The target is a DUF7718 domain-containing protein from bacteria, and the binder is a nanobody.

Target sequence: MKFVVQLEVWVKEHWHPAIRYDTAHGFAHCDILHYGGKVEKVRMPALDYKEALTYADEDLEQNWQAYRERYMKEVPHDG

Starting nanobody sequence: EVQLQASGGGFVQPGGSLRLSCAASGSTLSTYNVGWFRQAPGKEREFVSAIIRVRREVSYYADSVKGRFTISRDNSKNTVYLQMNSLRAEDTATYYCAPYIPGLPDDDYPYWGQGTQVTVSS

This is the structural model for those sequences.
Amino acid sequence: MKFVVQLEVWVKEHWHPAIRYDTAHGFAHCDILHYGGKVEKVRMPALDYKEALTYADEDLEQNWQAYRERYMKEVPHDG
Amino acid sequence: EVQLQASGGGFVQPGGSLRLSCAASGSTLSTYNVGWFRQAPGKEREFVSAIIRVRREVSYYADSVKGRFTISRDNSKNTVYLQMNSLRAEDTATYYCAPYIPGLPDDDYPYWGQGTQVTVSS
Repeated sequence: MKFVVQLEVWVKEHWHPAIRYDTAHGFAHCDILHYGGKVEKVRMPALDYKEALTYADEDLEQNWQAYRERYMKEVPHDG
Repeated sequence: EVQLQASGGGFVQPGGSLRLSCAASGSTLSTYNVGWFRQAPGKEREFVSAIIRVRREVSYYADSVKGRFTISRDNSKNTVYLQMNSLRAEDTATYYCAPYIPGLPDDDYPYWGQGTQVTVSS
């Protein structure tokens, strides 16, 4: 089963992805998406797709505020 | 909000063993993913190991410690352990445990707590 699960944050009138779990490269993986477009790969244990989807859902449910706060620190203050 | 405290550090000779403990106050550890991290003087903090619950418990290790360190959970004692065997000088560091947040860079963790010092020296 292939999937994409991501958290988006509202910044300057647009939704921006902040963290994404997906199976795009034939295995489940997690990316941190930084403001400005840089992508950082995150360590993740090898899980089958069903386990990985459950893990991603629970991770985002538990930790979305930390991920939003991380992203918002990267956003430039208006100037 | 869970506060985790690492303990069990000390002095050990190369090739020796230590077991670190991670205990929670005010919350039950069995509902959290727990990670171990370490920081040597003058170096950035690095990931060591994590114990993760999905449908079953899964343990994950940095390549540098695989085969030497074992993470485990004892729910009856509300404690996560890091058993460190075959210790080397490069394992010298302050060790921290924290709720493991896989998509959060180490510098962005909100609470590290106090660590426990492990020193491997002949």

Every structure here is a computer model, and every verdict on binding is a prediction drawn from scoring the modelled interface, not a laboratory measurement.

Round 1: Gly103Lys/Asp108Ile

Residues are numbered sequentially along each chain, not by an antibody scheme. Both mutations fall in CDR3, the nanobody's third binding loop. The double mutant is far inferior to the starting design by the score, so the start remains the incumbent. In the incumbent, Gly103 makes a backbone hydrogen bond to the target's Tyr67, while Asp108 lies against the target's Arg70. The mutant is not placed reliably, so its new contacts cannot be read. Losing the negative charge of Asp108 beside a positive arginine may contribute, but the two mutations are not separated here.

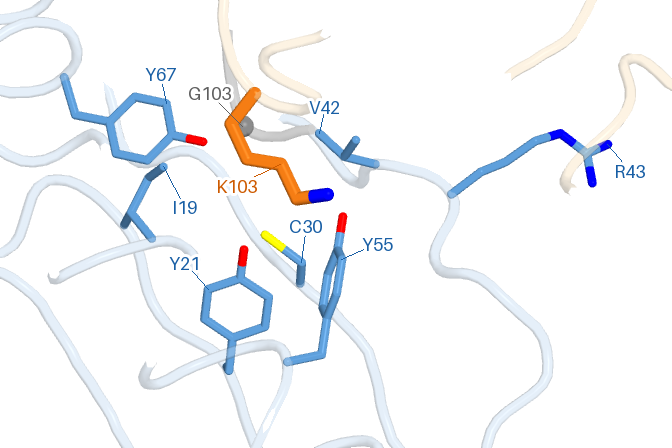
Close-up of Gly103Lys, with the old side chain in gray, the new one in orange and the target's residues in blue, including Tyr21, Val42, Arg43 and Tyr67. Throughout, dashed lines are the polar contacts of just the one model drawn; the text goes by what most predictions agree on, which may be fewer bonds.

Round 2: Pro102Thr/Leu104Ser

These two CDR3 mutations flank Gly103. Together they are predicted to bind much more weakly, and the incumbent stays. Pro102 sits against the target's Tyr55 and Asp59, and Leu104 against its Ala66 and Arg70. Both replacements are small and polar, and the model gives neither a dependable position. A plausible reason is the loss of greasy surface, since serine offers far less of it than leucine. The pair does not show which change matters more.

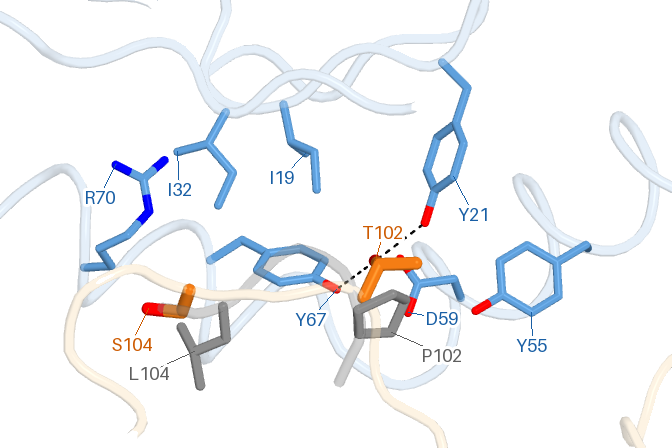
Close-up of Pro102Thr and Leu104Ser, with the target's Tyr55, Asp59, Tyr67 and Arg70 among the residues drawn.

Round 3: Gly103Tyr/Asp108Trp

The same two positions as in the first round now receive large aromatic residues. The double mutant underperforms the incumbent in silico, and is not carried forward. Again the starting contacts are the backbone hydrogen bond from Gly103 to the target's Tyr67 and the contact between Asp108 and the target's Arg70. Neither new side chain has a trustworthy placement. Tryptophan, like isoleucine before it, removes the negative charge facing Arg70, which may be part of the cost.

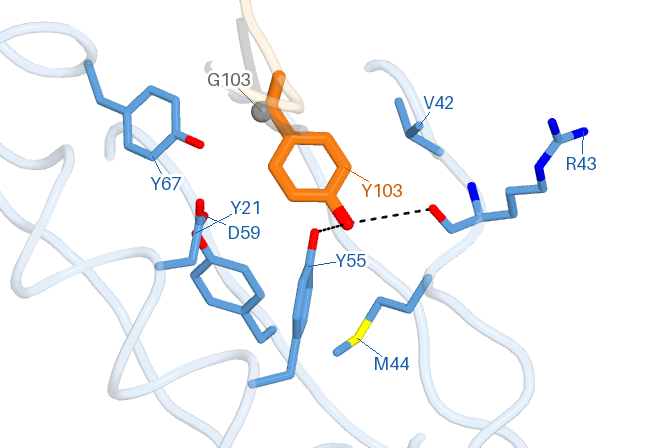
Close-up of Gly103Tyr, with the target's Tyr21, Val42, Met44 and Tyr67 among the residues drawn.

Round 4: Arg56Ser/Leu104Phe

One mutation is in CDR2, the second binding loop, and the other in CDR3. The pair scores far below the incumbent, which is kept. Arg56 forms a salt bridge with the target's Glu51, and serine, being uncharged, cannot replace it. Leu104 rests on the target's Ala66 and Arg70, and the bulkier phenylalanine has no reliable modelled position there. The missing charge pair is a likely contributor, though Leu104Phe may share the blame.

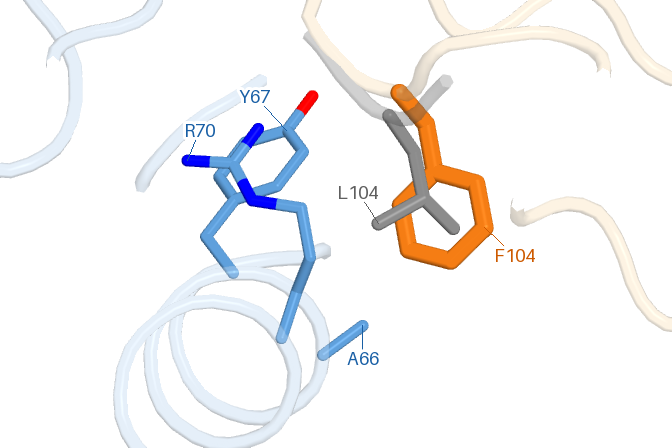
Close-up of Leu104Phe beside the target's Ala66, Tyr67 and Arg70.

Round 5: Arg53Tyr/Ile101Lys

Here CDR2 gains an aromatic residue and CDR3 gains a positive charge. This double mutant is superior by the score and becomes the new incumbent, so Tyr53 and Lys101 are carried forward. The contacts hardly change: residue 53 touches the target's Glu58 only lightly before and after, and residue 101 stays against the target's Asn63 and Tyr67. Lysine may suit the polar side of Asn63 better than isoleucine does, but the contact list does not settle it, nor does it divide the credit.

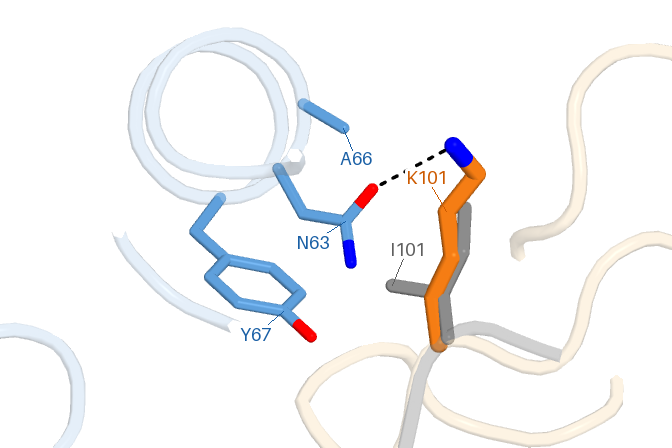
Close-up of Ile101Lys beside the target's Asn63, Ala66 and Tyr67.

Round 6: Pro102Phe

This single CDR3 mutation swaps a compact proline for a large aromatic. It is predicted to diminish binding, and the incumbent holds. Pro102 contacts the target's Tyr55 and Asp59, whereas Phe102 cannot be placed with confidence. Its size may be hard to accommodate at this point in the loop, although without a dependable model that remains a guess.

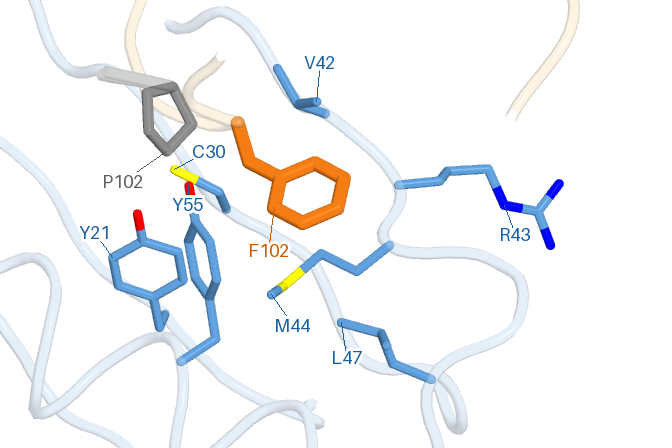
Close-up of Pro102Phe, with the target's Tyr21, Val42, Met44 and Tyr55 among the residues drawn.

Round 7: Gly103Leu

Glycine 103 gives way to a greasy, medium-sized side chain. The mutant scores level with the incumbent, which therefore stays. Leu103 loses the backbone hydrogen bond to the target's Tyr67 but touches a broad group of target residues: Ile19, Tyr21, Cys30, Ile32, Val42 and Tyr67. Elsewhere, Pro102 drops its contacts with Tyr55 and Asp59, and the binder's Phe47 leaves the target's Arg43. The new hydrophobic contact probably offsets these losses without exceeding them.

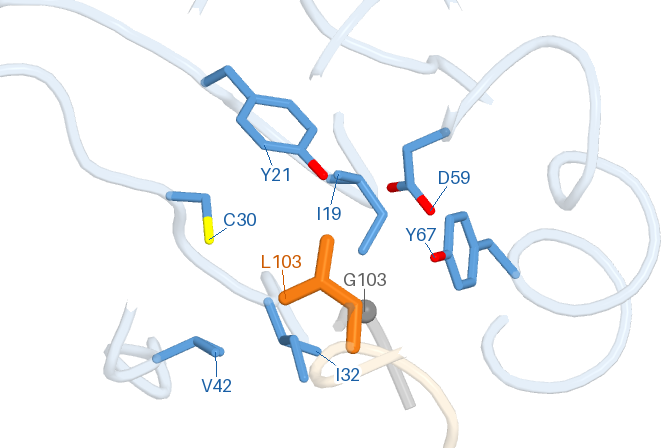
Close-up of Gly103Leu, with the target's Ile19, Tyr21, Ile32, Val42 and Tyr67 among the residues drawn.

Round 8: Pro102His/Asp106Lys

Both mutations are in CDR3, and the second reverses a charge. By the score the pair is on a par with the incumbent, and is not carried forward. His102 reaches the target's Tyr21, Cys30, Val42, Met44 and Tyr55, and its backbone hydrogen-bonds to Tyr67. In exchange, Asp106 gives up its salt bridge with the target's Arg43; Lys106, with the same charge as that arginine, finds no lasting contact. The binder's Phe47 and Tyr60 also let go of Arg43. Gains and losses appear to balance.

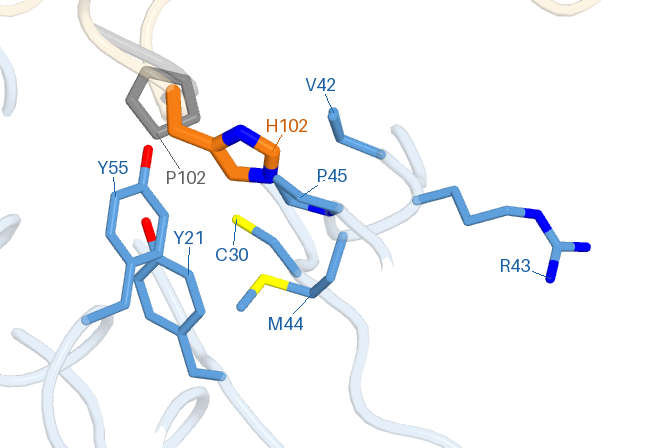
Close-up of Pro102His, with the target's Tyr21, Val42, Met44 and Tyr55 among the residues drawn.

Round 9: Pro102Tyr

Position 102 is tested again, now with tyrosine alone. It is predicted to bind far more weakly than the incumbent, which remains in place. The proline's contacts with the target's Tyr55 and Asp59 are replaced by a side chain the model cannot position dependably. As with phenylalanine, bulk is a reasonable suspect, and the added hydroxyl group brings no visible remedy.

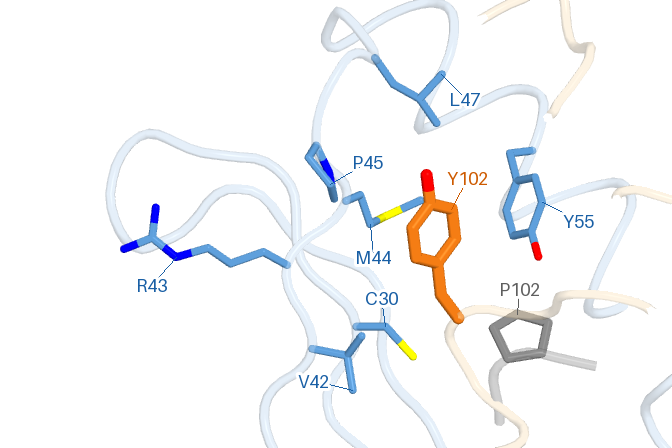
Close-up of Pro102Tyr, with the target's Val42, Met44, Leu47 and Tyr55 among the residues drawn.

Round 10: Gly103Val

Valine is hydrophobic like leucine, but smaller and branched closer to the backbone. At position 103 it falls far below the incumbent by the score, and is dropped. The glycine's backbone hydrogen bond to the target's Tyr67 is no longer supported by a reliable model. Hydrophobicity alone is evidently not enough here for a good score, and the contacts do not explain why valine fares so much worse than leucine.

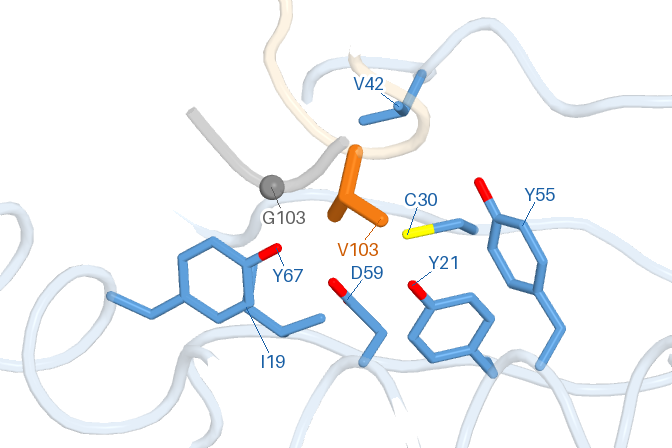
Close-up of Gly103Val, with the target's Ile19, Tyr21, Val42 and Tyr67 among the residues drawn.

Round 11: Arg55Lys/Pro105Tyr

The first mutation keeps a positive charge in CDR2, and the second puts an aromatic into CDR3. The pair underperforms the incumbent, which stays. Arg55 lies near the target's Lys50, a like charge; Lys55 instead makes slight contact with Thr54. Pro105 leaves the target's Ile32 and Arg70, and Tyr105 moves to His34 and Glu40, with a hydrogen bond to Glu40. Meanwhile Asp106 loses its salt bridge with the target's Arg43, and Leu104 trades Arg70 for Ala66. The new polar contact seemingly does not repay what is lost.

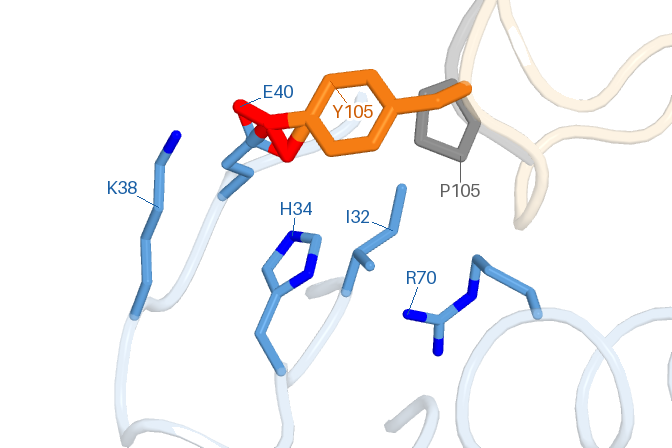
Close-up of Pro105Tyr, with the target's Ile32, His34, Glu40 and Arg70 among the residues drawn.

Round 12: Leu29Ile/Pro105Leu

Leu29 is in CDR1, the first binding loop, and Pro105 is in CDR3. The double mutant is indistinguishable from the incumbent by the score, so nothing is carried forward. Residue 29 has no steady contact with the target in either form. Leu105 keeps the target's Ile32, but exchanges Arg70 for Glu40. Gly103 gains a backbone hydrogen bond to Arg70, and Leu104 gains contact with Ala66. One hydrophobic residue replacing another probably preserves much of the contact at Ile32.

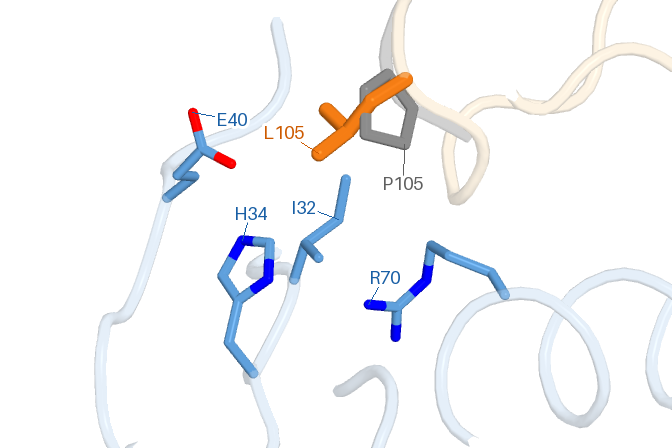
Close-up of Pro105Leu, with the target's Ile32, His34, Glu40 and Arg70.

Round 13: Gly103Phe

Position 103 now receives phenylalanine on its own. The mutant is far inferior by the score, and the incumbent is unchanged. The glycine's backbone hydrogen bond to the target's Tyr67 has no dependable counterpart in the new model. Phenylalanine is hydrophobic, as leucine is, but larger, so its size may be the difficulty.

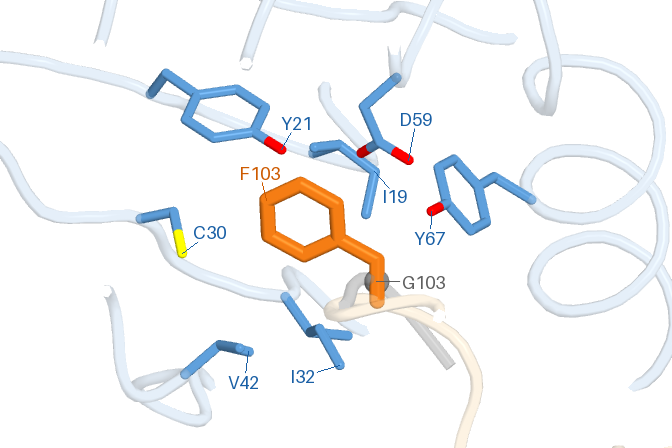
Close-up of Gly103Phe, with the target's Ile19, Tyr21, Ile32, Val42 and Tyr67 among the residues drawn.

Round 14: Asn33Met

This single CDR1 mutation replaces a polar side chain with a longer, greasier one. It is predicted to boost binding by a large margin, and Met33 joins the incumbent. Asn33 only grazes the target's Tyr55, whereas Met33 settles against Asp59 and Gln62. The whole binder shifts: Tyr32 now meets Gln62, and Val54 moves from Glu51 and Tyr55 to Glu58 and Gln62, while Ile52 leaves Pro45. Methionine's greater reach and hydrophobic surface likely help bring CDR1 into the interface.

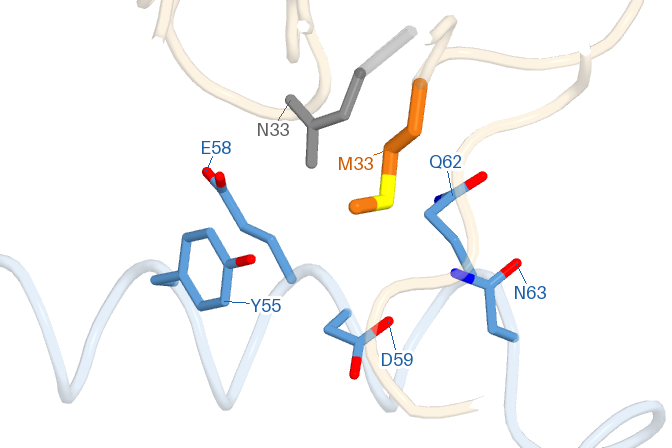
Close-up of Asn33Met, with the target's Tyr55, Glu58, Asp59 and Gln62 among the residues drawn.

Round 15: Thr31Arg/Asp106Phe

A positive charge enters CDR1 while a negative one leaves CDR3. The pair scores below the incumbent and is set aside. Arg31 gains a salt bridge with the target's Glu61 and a backbone hydrogen bond to Gln62, where Thr31 had no steady contact. Phe106, however, makes no lasting contact in place of Asp106's salt bridge with the target's Arg43. The pose shifts again, and both Met33 and Val54 leave Gln62. One charge pair gained against another lost may leave little net benefit, but the contacts do not fully account for the drop.

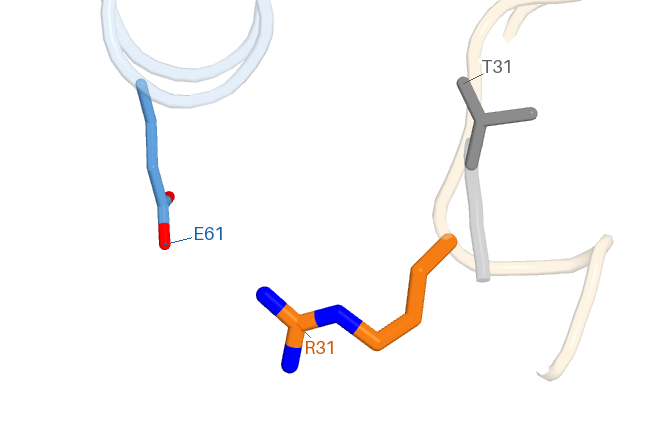
Close-up of Thr31Arg near the target's Glu61, with the old binder laid onto the new pose.

Round 16: Arg55Gly

This CDR2 mutation removes an entire charged side chain. The result is predicted to bind more weakly, so Arg55 is retained. In the incumbent, Arg55 forms salt bridges with the target's Glu58 and Glu61 and a backbone hydrogen bond to Glu58. Gly55 merely brushes Thr54. Met33 and Val54 regain Tyr55, but both lose Gln62. Loss of the opposite-charge pairing is the simplest explanation.

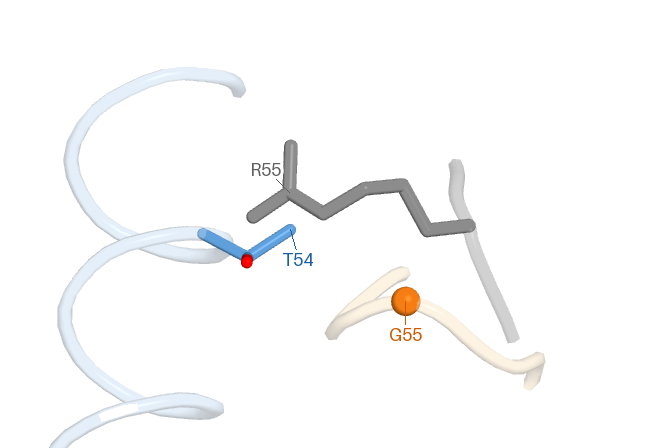
Close-up of Arg55Gly near the target's Thr54, with the old binder laid onto the new pose.

Round 17: Arg55Gly/Asp106Phe

The previous mutation returns, joined by Asp106Phe in CDR3. This combination outperforms the incumbent in silico, and both mutations are carried forward. That is surprising from the contacts: the salt bridges of Arg55 with Glu58 and Glu61 disappear, as does that of Asp106 with Arg43, and Phe106 has no steady contact with the target. Met33 gains Tyr55 and a backbone hydrogen bond to Gln62, and Ile52 regains Pro45. Since Arg55Gly alone scores lower, adding Phe106 appears to help in this setting, though the contacts do not show how.

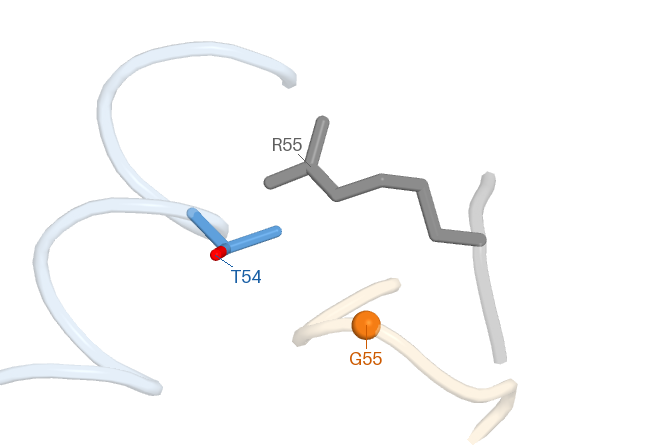
Close-up of Arg55Gly near the target's Thr54, with the old binder laid onto the new pose.

The overall best design is this last one, which carries Asn33Met, Arg53Tyr, Arg55Gly, Ile101Lys and Asp106Phe and scores far above the start.

Final nanobody sequence: EVQLQASGGGFVQPGGSLRLSCAASGSTLSTYMVGWFRQAPGKEREFVSAIIYVGREVSYYADSVKGRFTISRDNSKNTVYLQMNSLRAEDTATYYCAPYKPGLPFDDYPYWGQGTQVTVSS

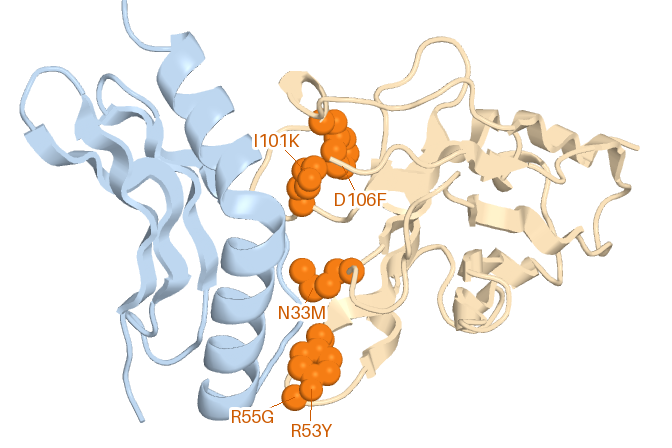
The whole final complex, with the target in pale blue, the binder in pale orange and the side chains that differ from the start as orange spheres.

What this target wants from a binder

The predictions favor a binder that covers the target's helical stretch from Glu51 to Lys73 and also reaches the neighboring strands and loops. The clearest single lesson is at position 33, where a long hydrophobic side chain, methionine, greatly improves the score beside Tyr55, Asp59 and Gln62.

In CDR3, position 103 favors glycine. Leucine is tolerated, but valine and phenylalanine alone score far lower, and lysine and tyrosine also fail in pairs. Position 102 favors proline over a large aromatic; histidine holds level, though only alongside another mutation. Leucine at 104 is worth keeping, since both pairs that replace it score far lower, and a negative charge at 108 suits Arg70 and, in the final model, Lys73. Neither position is tested alone. At 105, a compact hydrophobic residue looks safer than tyrosine, again from paired mutations.

Charge needs case-by-case judgment. Arg56 pairs with Glu51 and is best kept, with the caution that its only replacement came with another change. Yet the final design gives up the salt bridges at 55 and 106, so a charge pair is not valuable in every setting. Glycine at 55 scores well only together with Phe106, and Phe106 scores poorly alongside Arg31. Tyr53 and Lys101 are favored as a pair, without evidence for either alone.

The things to avoid, then, are bulky aromatics at 102 and 103, small polar replacements at 104, and the assumption that a mutation will score the same way in a different background.